A glycine in a loop, next to a cluster of methionines, marks this site on ubiquitin carboxyl-terminal hydrolase 14 from Rhabditomorpha. The binder is a nanobody of 121 residues. Every structure and binding outcome here comes from computation, not experiment.

Target, possibly a single domain: MPVVNVKWGKEKYVVEVETSVPPEVFKTQLFTLTQVLPERQKVMVMGRILGDDSWEGITIKENMTIMMMGS

Starting nanobody: EVQLVESGGGLVQPGGSLRLSCAASGRTSGILLVGWFRQAPGKGRELVASIITVDDDTYYPDSVEGRFTISRDNAKRMVYLQMNSLRAEDTAVYYCAALLWEDTGSEYGYWGQGTQVTVSS

Predicted structure:
């Protein structure tokens, strides 16, 4: 499982990402860390907004930075 | 509604530079993400740069990293793409696109008409 850096405003979280399950699981991890409900999250990867159902077109790499917005 | 208008395309020699401009109008305060895409004949659209309006963080694919720079001037409601060290494979129609905070899903919802960039000796 790659480990990524999630940036949310001034906050930074180090998170393991399980890509064998849908991205909504990752958003639920972010919910536990940030208290932002998954449906209020905008998660940016590779210049794109991450959907809930599929990692298609997205490659998660070790130490990648991922931006999260929402509140 | 947001309208986007690109300009600055043209014919340039390999190794040359161009600066594309994207003028935004309408309800621009809701724009979360602005991207530049390109589409060569017979190919799909390819993201070549994006900028997040919250903190101006940027993304570039490997194919243009170090050669292209996206920037914006919020006061003028402009987004720019500086393209340096241009190559024949950069020939394409370039589009500015915006994703608003209110957009559902993961797709850019607003697109400009495109501006042609041709890199030829």
């Amino acid at each position: 499982m790659p480990v990524v850096n999630v940036k949310w405003g001034k906050e930074k979280y180090v998170v393991e990402v399980e890509t064998s399950v849908p991205p909504e699981v990752f958003k639920t991890q972010l919910f536990t860390l940030t208290q932002v409900l998954p449906e209020r999250q905008k998660v940016m990867v590779m210049g794109r907004i991450l959907g809930d159902d599929s990692w298609e077109g997205i490659t998660i790499k070790e130490n990648m930075t991922i931006m999260m917005m929402g509140s | 509604e947001v309208q986007l208008v690109e300009s600055g395309g043209g014919l340039v020699q390999p190794g040359g530079s161009l600066r594309l401009s994207c003028a935004a109008s309408g309800r621009t305060s809701g724009i979360l993400l602005v991207g530049w895409f390109r589409q060569a004949p017979g190919k799909g659209r390819e993201l070549v740069a994006s900028i997040i309006t919250v903190d101006d963080d940027t993304y570039y694919p490997d194919s243009v990293e170090g050669r292209f720079t996206i920037s914006r001037d919020n006061a003028k409601r402009m987004v720019y793409l500086q393209m340096n060290s241009l190559r024949a494979e950069d020939t394409a129609v370039y589009y500015c696109a915006a994703l608003l905070w209110e957009d559902t899903g993961s797709e850019y919802g607003y697109w400009g008409q495109g501006t042609q960039v041709t890199v030829s000796s």

Numbering is sequential along each chain, not by an antibody scheme. Initially, binder Leu32, Leu33, Ile52 and Trp101 cover target Met44 and Met69, while binder Leu99 and Ser106 meet target Ile49. Binder Asp55 forms a salt bridge with target Lys7. All substitutions are in the binder, and each trial starts from, and is compared with, the best design so far.

Q: Is Asp57 to Arg with Tyr59 to Met a predicted improvement?

A: No, it is a step backward. In CDR2, Asp57 has no stable partner, while Tyr59 rests on target Met46 and Gly47. The variant cannot be placed reliably, so its contacts offer no explanation.

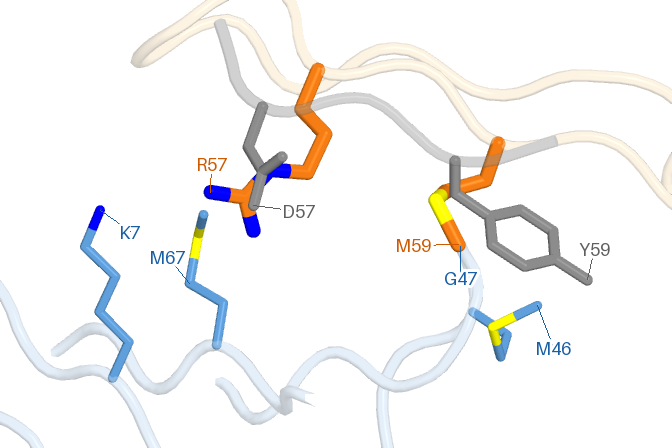
Asp57 to Arg and Tyr59 to Met, with old side chains gray, new ones orange, and target Lys7, Met46, Gly47 and Met67 blue. Throughout, dashed lines are the polar contacts of just the one model drawn; a bond that most other predictions lack is treated as absent in the text.

Q: Would you expect Asp103 to Ser to loosen the binder's hold?

A: No, the predicted hold is about the same, and Asp stays. Either residue hydrogen-bonds to target Lys42 through the CDR3 backbone, which probably makes the side chain less important.

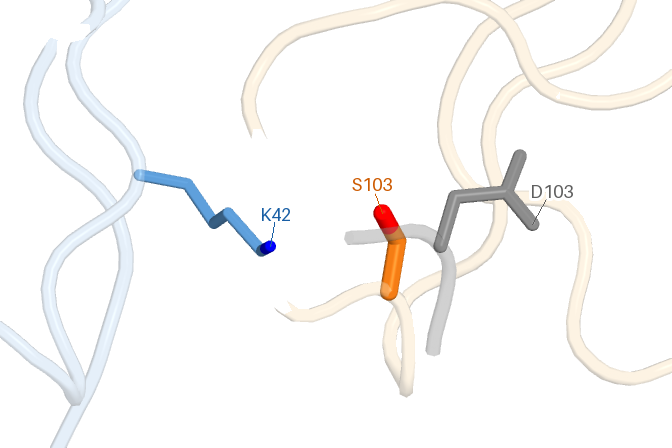
Asp103 to Ser beside target Lys42.

Q: Is complex formation favored or disfavored by Leu33 to Tyr with Tyr59 to Val?

A: Neither, by prediction, so the pair is not kept. In CDR1, Tyr33 retains leucine's contact with target Met44 and adds Met69. Val59 touches target Met46 and Met67 instead of Met46 and Gly47. The binder shifts, its Asp57 pairing with target Lys7 as its Ile52 leaves target Met44, so gains and losses may cancel.

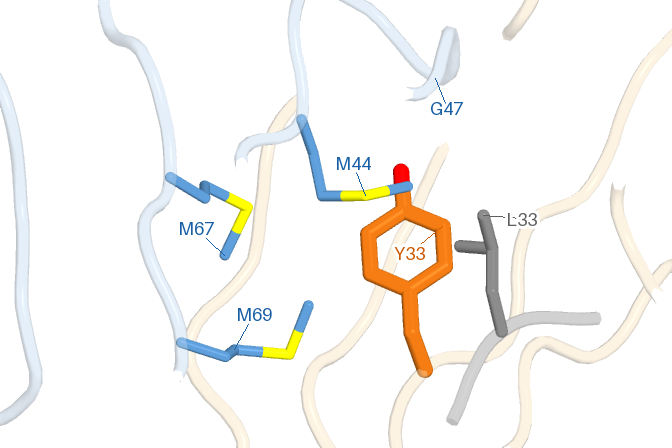
Leu33 to Tyr among target Met44, Gly47, Met67 and Met69.

Q: Is the Trp101 to Ile variant predicted to be the better binder?

A: Yes, by a large margin, and it is carried forward. In CDR3, tryptophan lies against target Met69, whereas isoleucine packs against target Lys42 and makes a backbone hydrogen bond to it. Binder Leu32 gains target Met44 and binder Leu33 gains target Arg48 and Ile49, though binder Tyr59 loses target Gly47. A smaller hydrophobic side chain may let the loops settle closer.

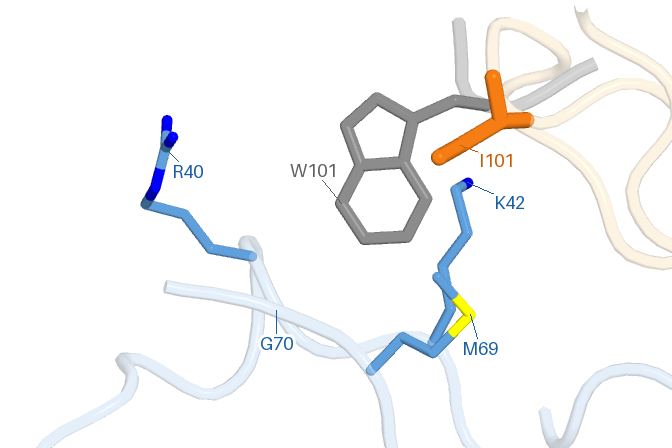
Trp101 to Ile near target Arg40, Lys42, Met69 and Gly70.

Q: Assume Asp103 to Ser and Ser106 to Ile are introduced. Is binding predicted to drop?

A: No, it is predicted to rise, and both are kept. Ser103 preserves the backbone bond to target Lys42, while Ile106 extends serine's contact with target Ile49 to Gly51. Binder Leu33 loses target Arg48, and binder Ile101 loses its hydrogen bond. Since Ser103 alone was neutral earlier, hydrophobic packing by Ile106 is the likelier cause.

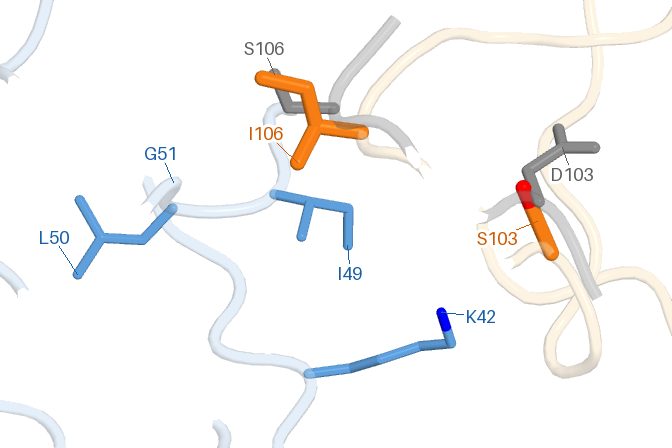
Asp103 to Ser and Ser106 to Ile with target Lys42, Ile49, Leu50 and Gly51.

Q: Does Leu33 to Ser with Ser50 to Ala damage binding?

A: It does; predicted binding suffers greatly. Leu33 covers target Met44 and Ile49, while Ser50 in CDR2 only grazes target Gly47. No dependable pose emerges afterward. Losing leucine's hydrophobic surface is a plausible cause, but neither substitution is tested alone.

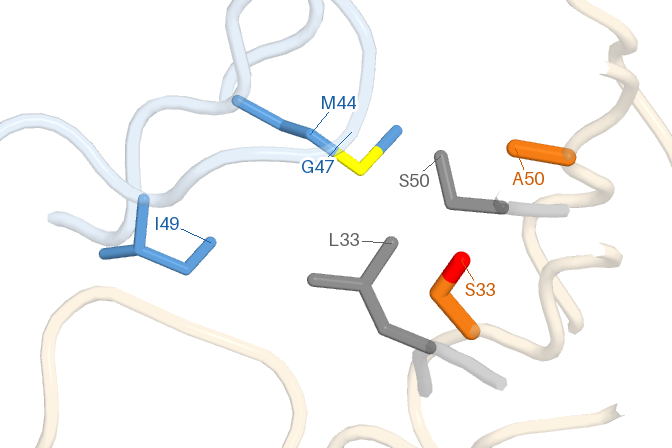
Leu33 to Ser and Ser50 to Ala near target Met44, Gly47 and Ile49.

Q: Is Ile101 to Glu with Tyr108 to Gln a predicted improvement?

A: No, it is a large step backward. Ile101 now rests on target Met69, and Tyr108, also in CDR3, hydrogen-bonds to the backbone of target Gly47. The variant's placement is uncertain. A charge beside methionine could be costly, as could glutamine's shorter reach.

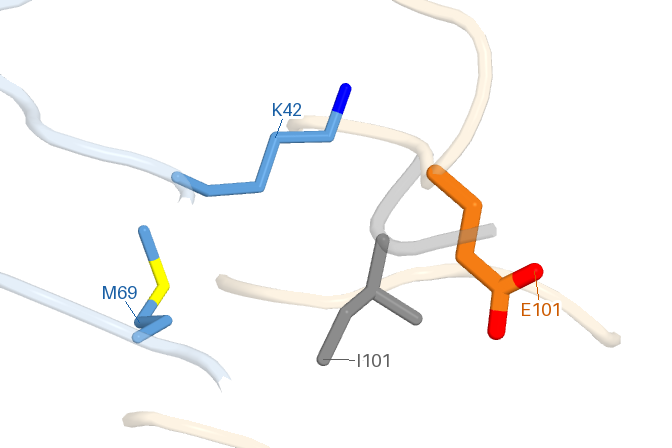
Ile101 to Glu beside target Lys42 and Met69.

Q: Would you expect Ser50 to Arg with Leu100 to Val to loosen the hold?

A: Yes, the predicted hold loosens sharply. Ser50 just brushes target Gly47, as Leu100 in CDR3 does target Lys42. Arginine may be too large to fit beside the target loop, but with paired substitutions and no trustworthy pose, that remains a guess.

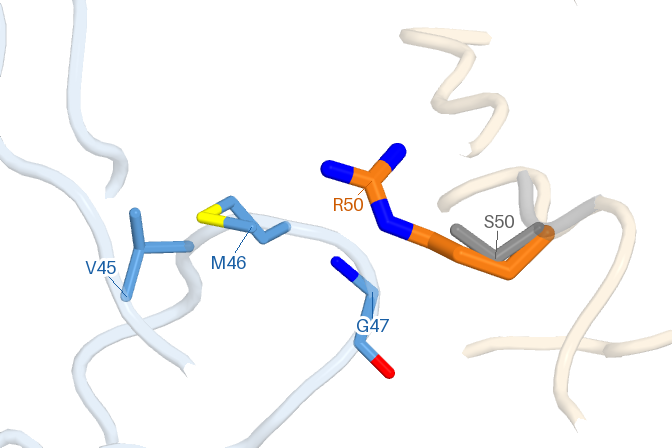
Ser50 to Arg, laid onto the earlier design's pose, with target Val45, Met46 and Gly47.

Q: Is complex formation favored or disfavored by Leu32 to Val with Leu99 to Ile?

A: It is predicted to be favored, and both are carried forward. In CDR1, Val32 keeps target Met69 but gives up Met44. In CDR3, Ile99 meets target Ile49 as leucine did. Binder Ser103 gains another hydrogen bond to target Lys42, binder Leu33 trades target Ile49 for Gly47, and binder Val54 leaves target Met69. Branching near the backbone may adjust the loops' fit, though neither substitution can be credited alone.

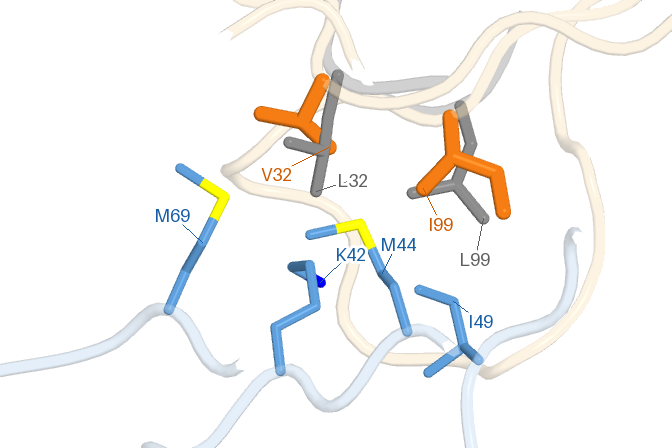
Leu32 to Val and Leu99 to Ile with target Lys42, Met44, Ile49 and Met69.

Q: Is the Ile52 to Thr variant predicted to be the better binder?

A: No, it is predicted to be worse. Ile52 in CDR2 spans target Met44 and Met67, while threonine reaches only Met44. Other binder residues gain contact with these methionines, but Ser103 loses its extra bond to target Lys42. A smaller, polar side chain probably suits this greasy patch less well.

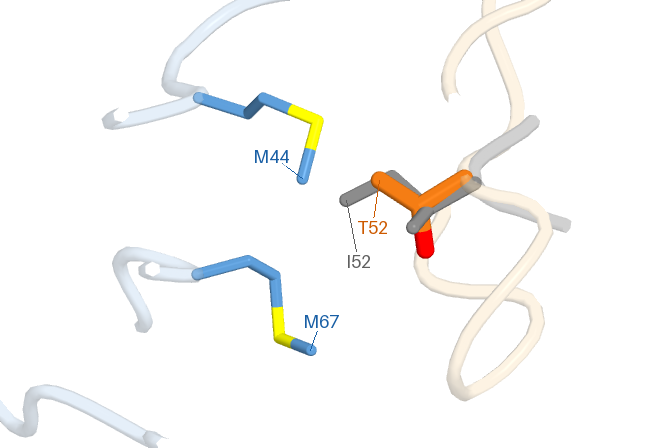
Ile52 to Thr beside target Met44 and Met67.

Q: Assume Tyr59 to Met is introduced alone. Is binding predicted to drop?

A: Yes, steeply. Tyr59 lies against target Met46, and the variant finds no convincing pose. In this binding arrangement, a flat ring may support that methionine in a way a flexible chain cannot.

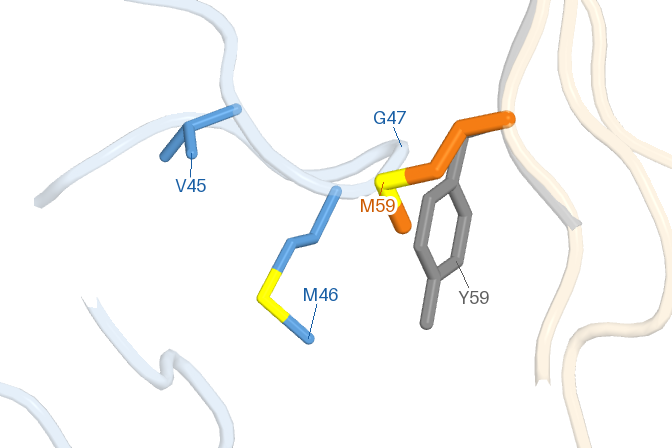
Tyr59 to Met, laid onto the earlier design's pose, with target Val45, Met46 and Gly47.

Q: Does Ile52 to Tyr with Ile101 to Tyr damage binding?

A: It does; predicted binding suffers badly. Tyr52 keeps target Met44 and Met67 and adds hydrogen bonds to the target backbone at Met44 and Val45. Tyr101 keeps target Met69 but loses Lys42. Binder Val54 leaves target Met67, and binder Ser103 loses its extra bond. The bulky rings may disturb the fit more than new hydrogen bonds can repay.

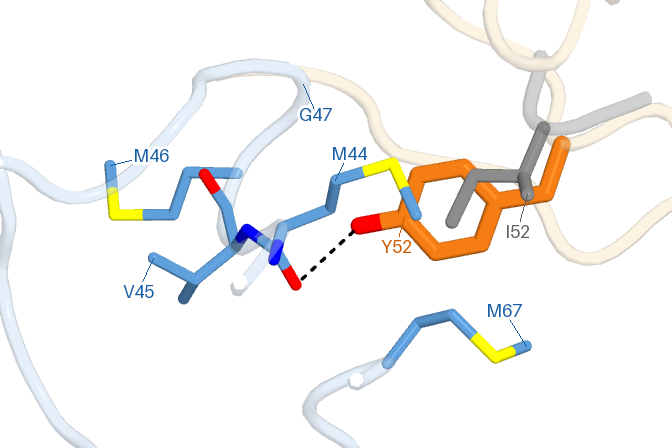
Ile52 to Tyr with target Met44 through Gly47 and Met67.

Q: Is Tyr59 to Leu a predicted improvement?

A: No, it is a large step backward. Without the ring against target Met46, the binder again cannot be positioned reliably, suggesting that hydrophobicity alone is not enough. Valine was tolerated here, but alongside Tyr33 and in a shifted pose.

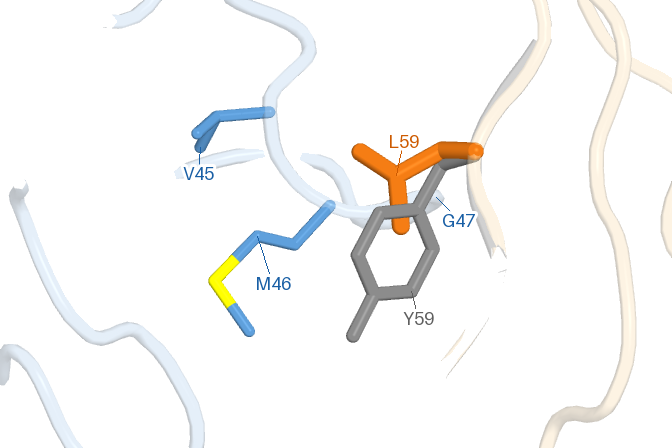
Tyr59 to Leu, laid onto the earlier design's pose, with target Val45, Met46 and Gly47.

Q: Would you expect Leu33 to Met with Ile106 to Tyr to loosen the hold?

A: Yes, the predicted hold loosens. Like leucine, Met33 touches target Met44, Gly47 and Arg48. Ile106 now touches only target Ile49, and tyrosine adds Gly51. Apart from binder Ser103 losing its extra bond, the contacts do little to explain the decline.

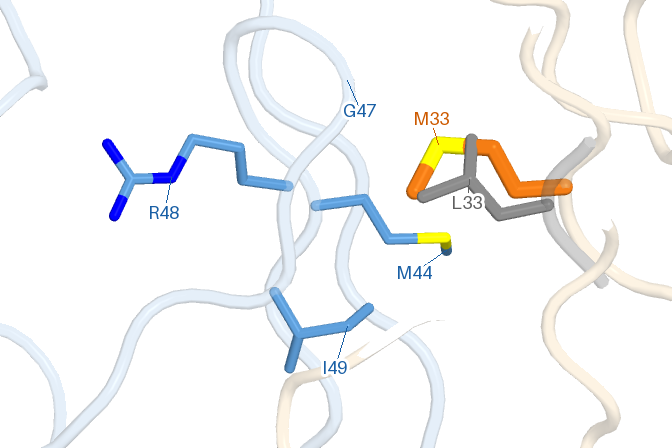
Leu33 to Met among target Met44, Gly47, Arg48 and Ile49.

Q: Is complex formation favored or disfavored by Leu33 to Ile with Ser103 to Thr?

A: It is predicted to be strongly disfavored. Ile33 keeps target Met44, which binder Val32 also gains, but loses target Gly47 and Arg48. Thr103 retains only the backbone bond to target Lys42. Both substitutions preserve chemical character, so shape probably matters at one or both positions.

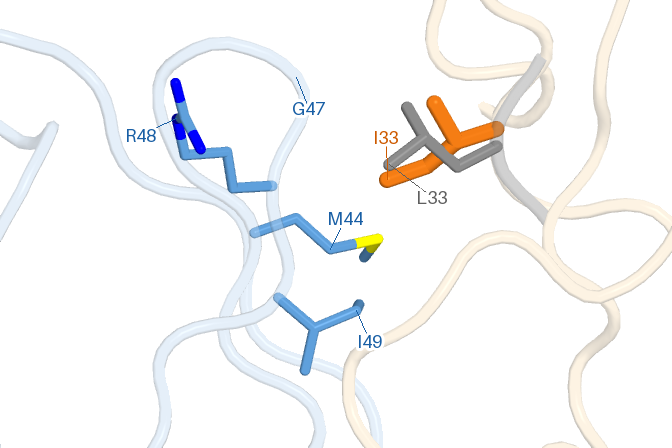
Leu33 to Ile among target Met44, Gly47, Arg48 and Ile49.

Q: Is the Gly105 to Val variant predicted to be the better binder?

A: No, it is predicted to be worse. Gly105 in CDR3 skims target Ile49, while valine finds no lasting partner. Binder Ile106 gains target Gly51, but binder Ile101 leaves target Met69 and binder Ser103 loses its extra bond. The loop may need glycine's flexibility.

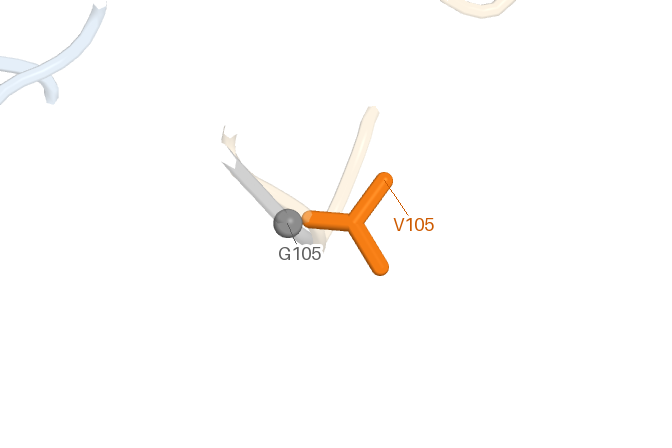
Gly105 to Val, with no target residue near enough to draw.

Q: Assume Ile52 to Thr and Ile99 to Thr are introduced. Is binding predicted to drop?

A: Yes, steeply. Thr52 scarcely reaches target Met44 and Met67, which isoleucine covered, while Thr99 still meets target Ile49. Thr52 alone cost less, so a polar group against target Ile49 probably adds to the harm.

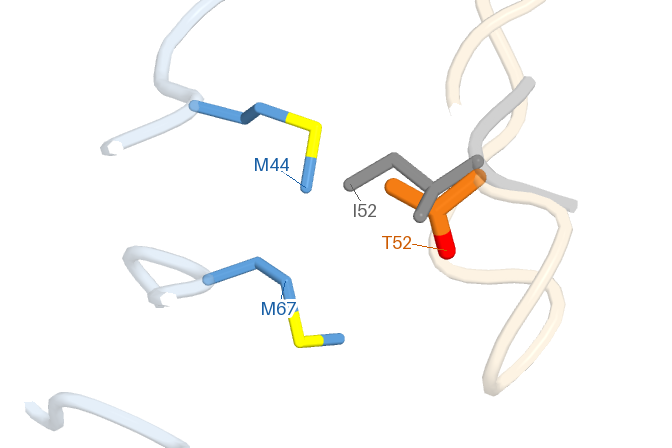
Ile52 to Thr near target Met44 and Met67.

The best design overall, predicted to bind far better than the start, carries Leu32 to Val, Leu99 to Ile, Trp101 to Ile, Asp103 to Ser and Ser106 to Ile.

Final nanobody: EVQLVESGGGLVQPGGSLRLSCAASGRTSGIVLVGWFRQAPGKGRELVASIITVDDDTYYPDSVEGRFTISRDNAKRMVYLQMNSLRAEDTAVYYCAAILIESTGIEYGYWGQGTQVTVSS

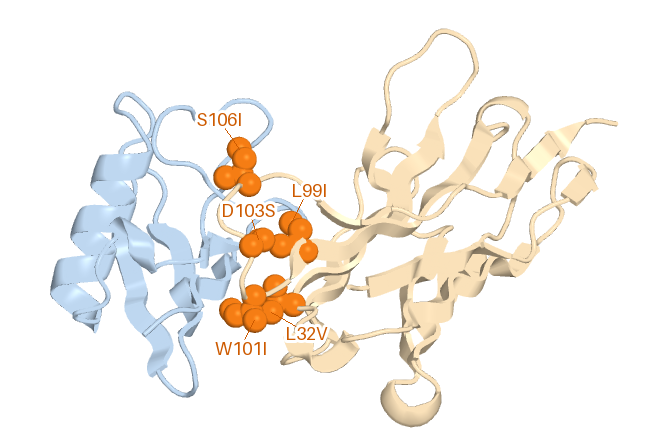
The whole final complex, with the target pale blue, the binder pale orange and the substituted side chains as orange spheres.

For this target, the predictions favor branched hydrophobic side chains: binder Val32, Leu33, Ile52, Val54 and Ile101 over target Met44, Met67 and Met69, and binder Ile99 and Ile106 against target Ile49. They also favor binder Tyr59 on target Met46 and a flexible binder Gly105. Polar links complete the interface, from binder Asp55 to target Lys7, binder Ser103 to target Lys42, and binder Tyr108 to the backbone of target Gly47.

In the binder, the predictions disfavor threonine at 52, methionine or leucine at 59, tryptophan at 101 and valine at 105. Paired trials also suggest, less certainly, avoiding polar residues at 33 and 99, charges at 50 and 101, and tyrosines at 52 and 101.